Biochemist: A tyrosine on a helix of our target, endoribonuclease YbeY from Phytoplasma, lies against a row of aliphatic side chains from a 68-residue minibinder.

The target reads: MDVKIINNTNFEINNLSIVLTQIFQNLDIGKKMNIIFVSDKYMKKVNNFYLKKNYTTDVLAFNDYTNDISLGDILIALPKAFKQAIQHNIRDEQEISFLALHGYFHLKGYEDKTEESLCEMIDLQQKILKKHNLHFDYY

The starting binder reads: MSEAEEVQKIIEKNKGQEGFDLFLILLLIYIIYNPDEFESEEAVEKMEDIVLEEMKKEYGKDPNFASR

Backbone model:
């Protein structure tokens, strides 16, 4: 699919952009979506508005139901994602690609509300990441 | 014309165009990142709420969110 990557942070994202483009280029041929890197401040504002319960989140996925070609938009809180990569002892591109794929599967209609559905979703994500030598031990 | 009315006008001008979803996201980013360009903190909050309500209409009431 065609992925447009928009950086609204002060971080350099050239390597992330290359890696994400490579991951998605062979998925859903003829479709497109946007990945937007945002601050923790922006993500908190959006998340508080929609959920009203102060859920912490690292990624949000917004379906574009008005367009058959566009899956929608994925927001990633990039400062939070970098901290999570450190906490998990993995590379930044592993964490960011994992979050982008998580958002992507949500746009495809997968859910993660039960332990079983979450495990299924993670396994799908890690299978794709393995093709790109980006997989890691999630557990 | 108030800053909130200007934001409403810009939204209406762009409604129905391709990429309106992305336009709303970027507009909210601009407002949040440039609070000093506006008359007051109250004006900023009102503009944010206007854009967020339009996002809710565009994407619906129950967005798919993800967390790790």
């Amino acid at each position: 699919m065609d992925v447009k990557i928009i950086n609204n942070t002060n971080f350099e994202i050239n390597n992330l952009s290359i890696v994400l483009t490579q991951i998605f280029q062979n998925l859903d041929i003829g479709k497109k979506m946007n990945i937007i890197f945002v601050s923790d401040k922006y993500m908190k504002k959006v998340n508080n508005f929609y959920l009203k319960k102060n859920y912490t989140t690292d990624v949000l996925a917004f379906n574009d139901y008005t367009n058959d070609i566009s899956l929608g938009d994925i927001l990633i809180a990039l400062p939070k994602a970098f901290k999570q990569a450190i906490q998990h002892n993995i590379r930044d591109e592993q964490e960011i690609s994992f979050l982008a794929l998580h958002g992507y599967f949500h746009l495809k209609g997968y859910e993660d509300k039960t332990e079983e559905s979450l495990c299924e979703m993670i396994d799908l994500q890690q299978k794709i990441l393995k093709k790109h030598n980006l997989h890691f031990d999630y557990y | 014309m108030s800053e909130a009315e200007e934001v409403q006008k810009i939204i209406e001008k762009n409604k129905g165009q391709e990429g309106f979803d992305l336009f709303l996201i970027l507009l909210l980013i601009y407002i949040i990142y440039n609070p000093d360009e506006f008359e007051s903190e109250e004006a900023v909050e009102k503009m944010e709420d206007i854009v967020l309500e339009e996002m809710k209409k565009e994407y619906g009431k129950d967005p798919n969110f993800a967390s790790r």

How do they fit together?

Structural biologist: That is target Tyr42, covered by the binder's second helix. The binder's third helix meets target Phe49, Tyr50 and Phe62, and its short strand pairs with target Val59 and Ala61. All structures and binding changes here are computed, not measured. Each round is compared with the reference, the best design so far.

Biochemist: Suppose the binder mutations D21L/E48I/M55R were present. Would it be a poorer binder?

Structural biologist: Yes, it is predicted to be poorer. Binder Asp21 sits near like charges on target Asp64 and Asp73, Glu48 forms a salt bridge with target Lys45, and Met55 grazes target Tyr42 and Tyr50. Losing the bridge or adding charge among aromatics may outweigh any relief from repulsion, but the variant has no reliable pose.

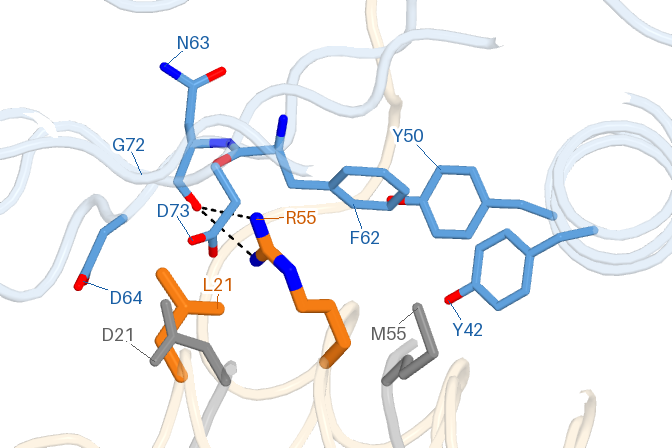
Binder M55R and D21L near target Tyr42, Tyr50, Asp64 and Asp73, with old side chains gray, new ones orange and target residues blue. Here and below, any dashes link polar atoms that lie close in one sampled model; some don't hold up in repeat predictions, and the text doesn't count them.

Biochemist: Does I29L/R68L cost us anything?

Structural biologist: No, predicted binding holds, and the reference stays. Binder Leu29 touches target Asn8 and Tyr42 as isoleucine does. At the binder's tail, Leu68 gives up arginine's salt bridge to target Glu95 and hydrogen bond to His88, but still rests against Phe98, Leu99 and Tyr138. Nonpolar packing may suffice there.

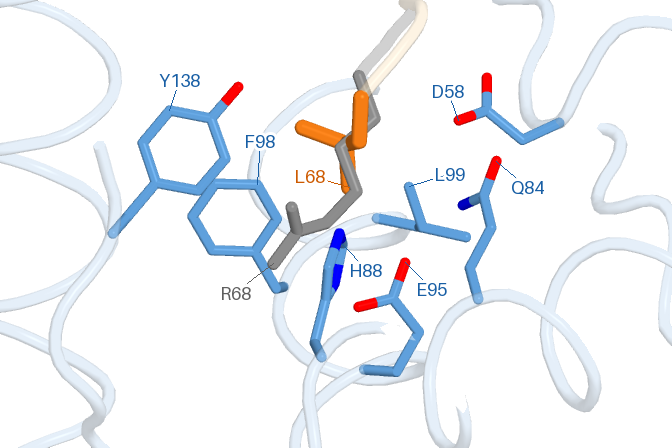
Binder R68L among target His88, Glu95, Phe98, Leu99 and Tyr138.

Biochemist: Would you keep L22Y/I25E/I29R or drop it?

Structural biologist: Drop it; modelled binding suffers. In the reference, these second-helix positions cover target Ile6, Ile36, Tyr42 and Asp73. The variant's placement is uncertain, but charges probably suit this largely nonpolar face badly, and binder Glu25 could repel target Asp73.

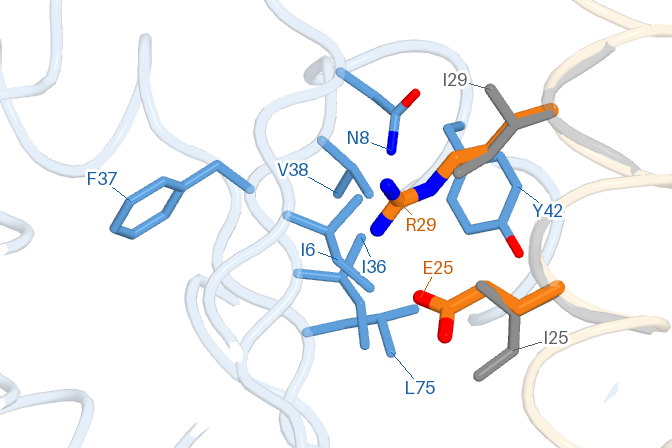
Binder I29R and I25E, overlaid on the earlier pose, near target Asn8, Ile36 and Tyr42.

Biochemist: Does L22P/L28A/A66I bind more tightly than the reference?

Structural biologist: No, predicted binding is weaker, with no dependable pose. Proline could distort the helix where binder Leu22 meets target Ile6 and Ile36, and binder Ala28 offers target Tyr42 less surface. Isoleucine might crowd the spot where binder Ala66 fits against target Val59, His102 and His106.

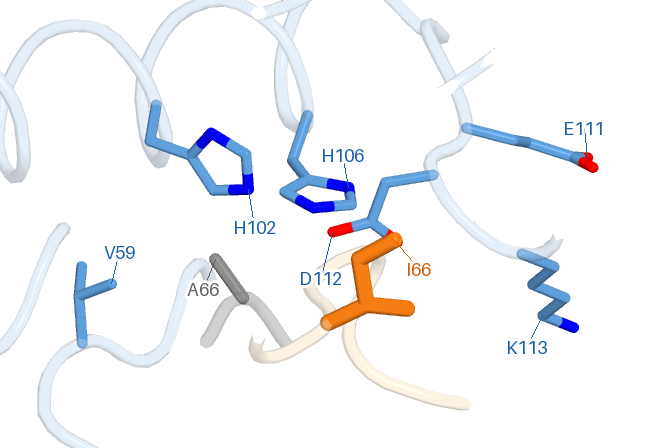
Binder A66I, superimposed on the earlier pose, beside target Val59, His102 and His106.

Biochemist: If L52Y/R68K were present, would the binder be poorer?

Structural biologist: Yes, the prediction is poorer. Binder Leu52 nestles against target Val46 and Phe49, where tyrosine may be too bulky. Binder Lys68 keeps arginine's charge but may miss its bonds to target His88 and Glu95. Leucine's earlier tolerance there casts suspicion on L52Y, though no trustworthy pose supports that inference.

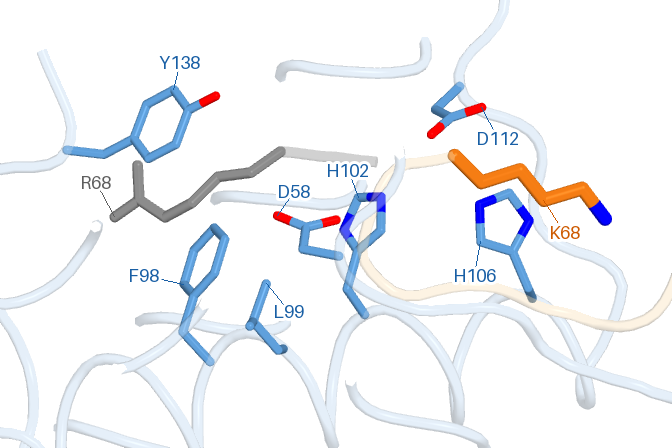
Binder R68K, placed on the earlier pose, near target Asp58, Phe98 and Tyr138.

Biochemist: Is there a cost to L28Y/F65A?

Structural biologist: Yes, computed binding falls. Binder Phe65 lies against target Leu51 and Leu60, and alanine would probably leave a hollow. Tyrosine might also fit poorly where binder Leu28 meets target Tyr42. The variant's geometry is unresolved, so neither mutation takes the blame alone.

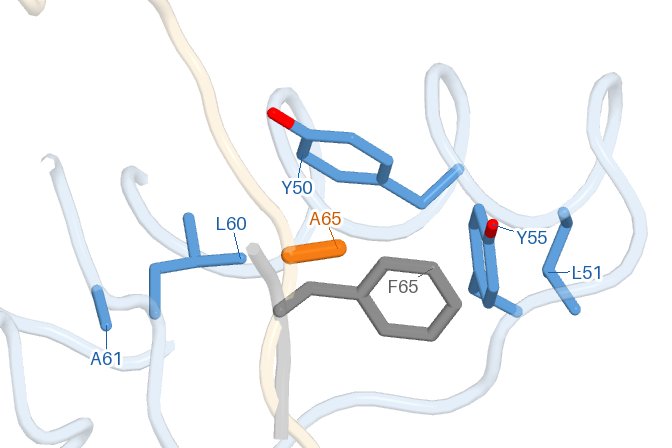
Binder F65A beside target Tyr50, Leu51 and Leu60.

Biochemist: Keep or drop M55E/Y59A?

Structural biologist: Drop it; binding is expected to suffer. Binder Tyr59 contacts target Phe62 and Asn63 and hydrogen-bonds to Asp73. Alanine removes that ring, while binder Glu55 brings charge near target Tyr42 and Tyr50. Either could hurt, although no clear arrangement emerges.

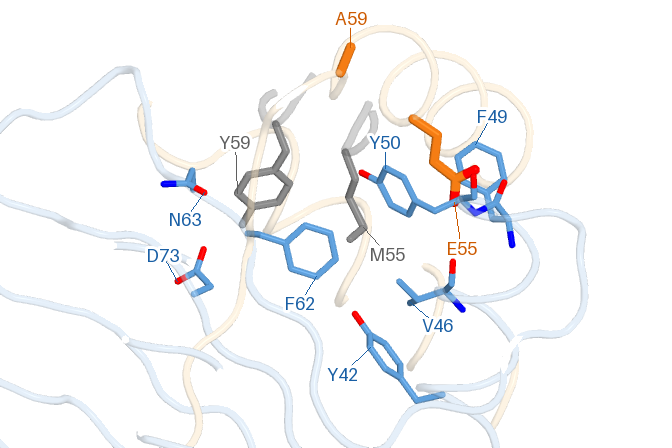
Binder Y59A and M55E, laid over the earlier pose, near target Tyr50, Phe62 and Asp73.

Biochemist: Does D21W/P63L bind the target more tightly?

Structural biologist: No, it is modelled as weaker and cannot be placed reliably. Binder Pro63 tucks against target Tyr50 and Phe62, and its rigidity may help position the strand. Tryptophan removes the charge of binder Asp21 near target Asp73, but may be too large.

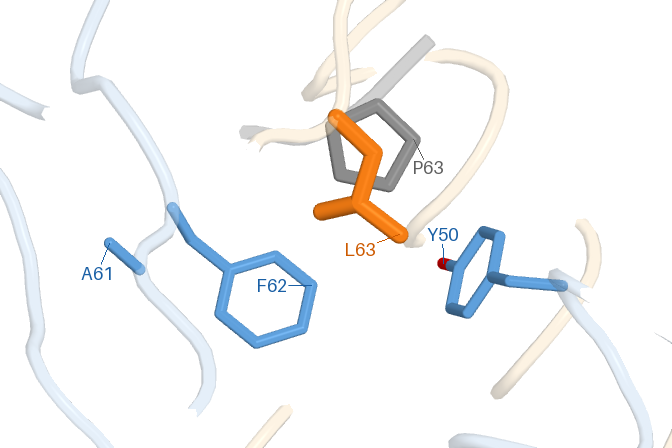
Binder P63L next to target Tyr50, Ala61 and Phe62.

Biochemist: Suppose we had I25E/F65T. A poorer binder?

Structural biologist: Yes, poorer by prediction, with an uncertain pose. Binder Glu25 would again bring an acid toward target Asp73, and small, polar threonine probably cannot cover target Leu51 and Leu60 as binder Phe65 does. Their effects cannot be separated.

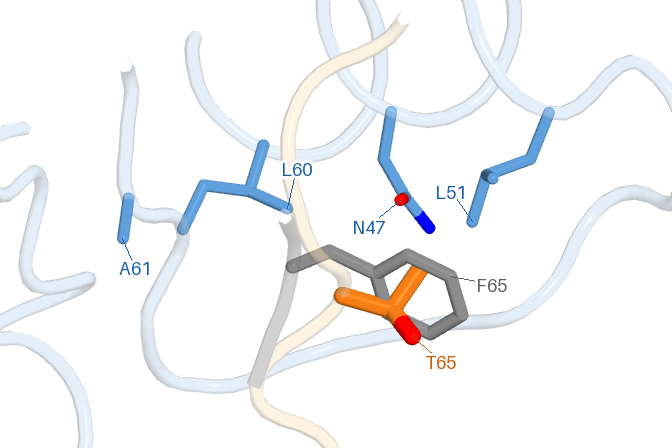
Binder F65T near target Asn47, Leu51 and Leu60.

Biochemist: Does D49Q/E58F cost us any binding?

Structural biologist: No, it brings a large predicted gain and becomes the reference. Binder Asp49 has no steady partner, whereas Gln49 reaches target Phe49. Further along the third helix, Glu58 sits near target Asp64, while its phenylalanine replacement lies against Asp64 and Thr66. Less repulsion and added packing may both contribute.

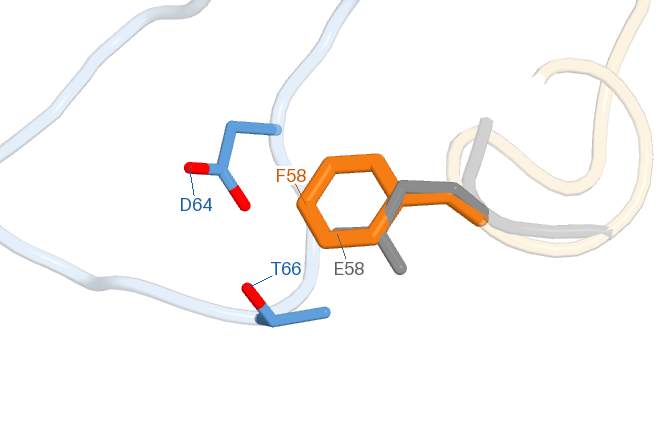
Binder E58F with target Asp64 and Thr66.

Biochemist: Would you keep I29A/Y59F/A66S or drop it?

Structural biologist: Keep it as the new reference; computed binding improves greatly. Binder Ser66 preserves the strand pairing and adds a hydrogen bond to target His102, apparently suiting a snug, polar spot. Binder Phe59 stays on target Phe62 without tyrosine's bond to Asp73. Binder Ala29 retains target Tyr42 but leaves Asn8, which binder Tyr33 now leans on. The credit belongs to the set.

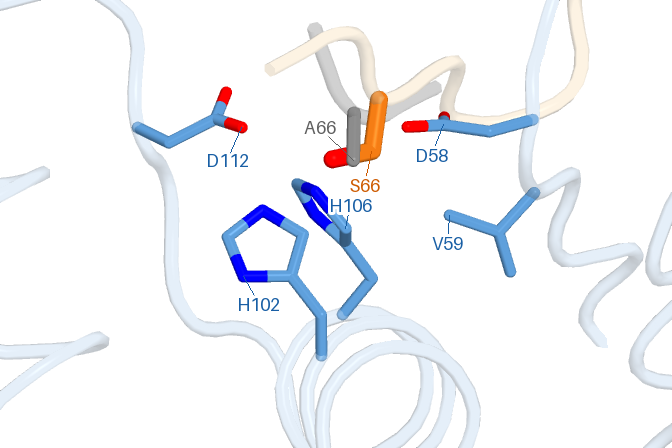
Binder A66S beside target Val59, His102 and His106.

Biochemist: Does I25T/L52F bind more tightly than this reference?

Structural biologist: No, predicted binding is far weaker. Binder Ile25 spans target Ile36, Asp73 and Leu75; of these, threonine retains only Ile36. Binder Phe52 adds contact with target Lys45, but binder Glu53 and Lys56 come away from target Phe49, and Lys56 also loses its packing against target Tyr50. The larger ring may displace its helix.

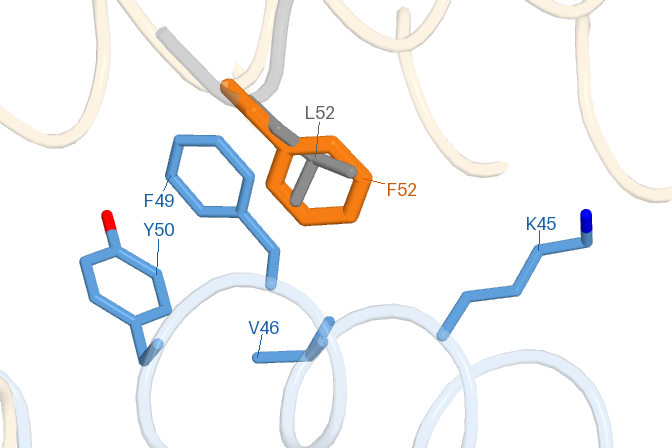
Binder L52F among target Lys45, Val46, Phe49 and Tyr50.

Biochemist: Suppose Y33E/K61D were present. Would the binder become poorer?

Structural biologist: No, it is predicted to be better, and becomes the reference. Binder Glu33 keeps a hydrogen bond to target Ser39 but sheds tyrosine's packing against Asn8, Ser39 and Tyr42. In the binder's loop, Lys61 bonds to target Tyr65, whereas Asp61 only brushes target Tyr50. Binder Ile32 gains a backbone hydrogen bond to target Lys41, but the contacts hardly explain the improvement.

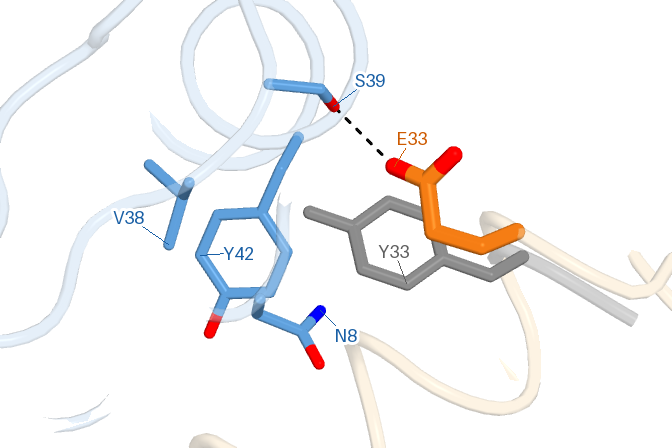
Binder Y33E near target Asn8, Ser39 and Tyr42.

Biochemist: Do we lose anything with N64D/S66A?

Structural biologist: No, modelled binding holds, and the reference is unchanged. The hydrogen bonds from binder Asn64 to target Asn63 and from binder Ser66 to target His102 disappear, while backbone pairing persists. That suggests the pairing matters more, and cautions against crediting serine for the earlier gain.

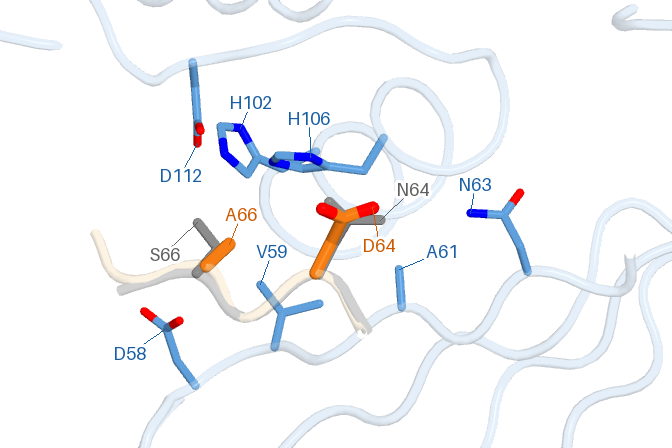
Binder S66A and N64D along target Val59, Ala61, Asn63 and His102.

Biochemist: Is Q49M/M55E one to keep or drop?

Structural biologist: Drop it; predicted binding suffers. Binder Met49 touches target Phe49 just as glutamine does. Binder Met55 now rests on target Phe62, which glutamate only skims. Trading nonpolar contact for a charge among aromatic rings seems the likelier cause.

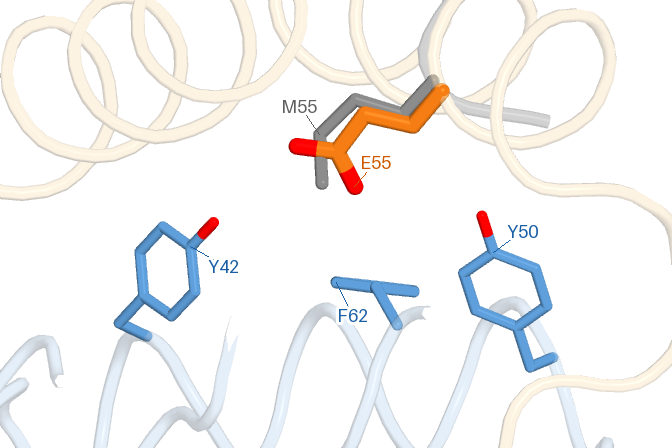
Binder M55E among target Tyr42, Tyr50 and Phe62.

Biochemist: Does K56M/F59H bind more tightly than the reference?

Structural biologist: No, computed binding is weaker. Binder Met56 still contacts target Phe49 and Tyr50, and binder His59 still meets target Phe62; each even adds a hydrogen bond. However, binder Met55, Pro63 and Arg68 lose contact with target Phe62, Leu60 and Phe136, respectively. The more polar ring may unsettle nearby packing.

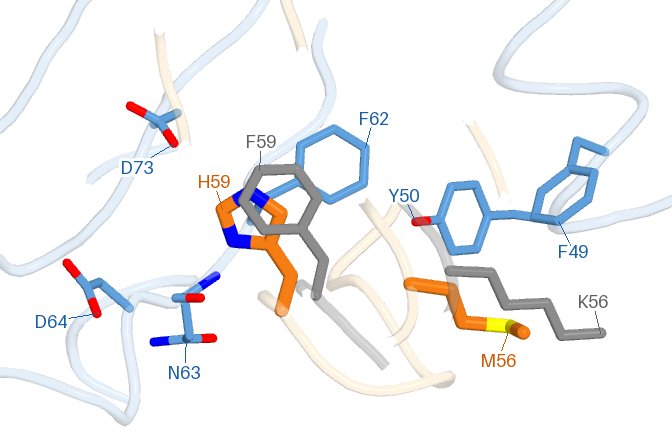
Binder F59H and K56M near target Phe49, Tyr50, Phe62 and Asn63.

Biochemist: Which design comes out best overall?

Structural biologist: The one carrying I29A/Y33E/D49Q/E58F/Y59F/K61D/A66S. It is predicted to bind far better than the start, with a confidently modelled interface.

Its sequence is: MSEAEEVQKIIEKNKGQEGFDLFLILLLAYIIENPDEFESEEAVEKMEQIVLEEMKKFFGDDPNFSSR

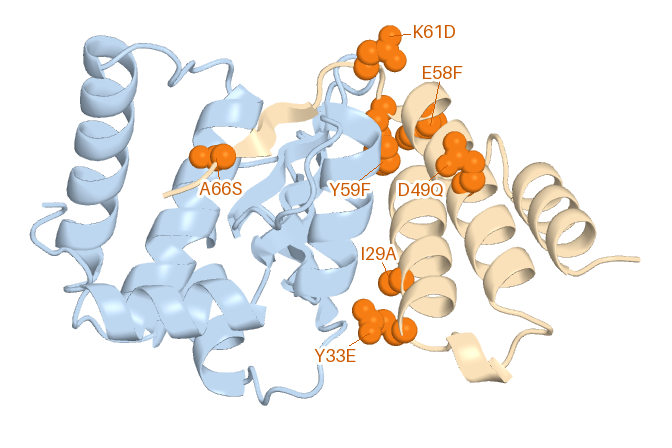
The final complex, with the target pale blue, the binder pale orange and side chains that differ from the start as orange spheres.

Biochemist: What does this target want from a binder?

Structural biologist: The predictions favor a nonpolar second helix, with binder Leu22 and Ile25 over target Ile36, and binder Leu28, Ala29 and Ile32 around target Tyr42. On the third helix they favor Gln49 and Leu52 against target Phe49, and Met55 and Phe59 against target Phe62. Binder position 58 seems better uncharged, although its phenylalanine keeps no steady contact in the final design.

Along the binder's strand, they favor backbone pairing, Pro63 and Phe65 for packing, and a small alanine or serine at 66. At binder position 68, arginine or leucine appears acceptable.

They disfavor acids at binder positions 25 and 55, aromatic bulk at 52, proline in the second helix, and small or polar replacements for the rings at 59 and 65. Because the mutations come in groups, each preference remains an inference.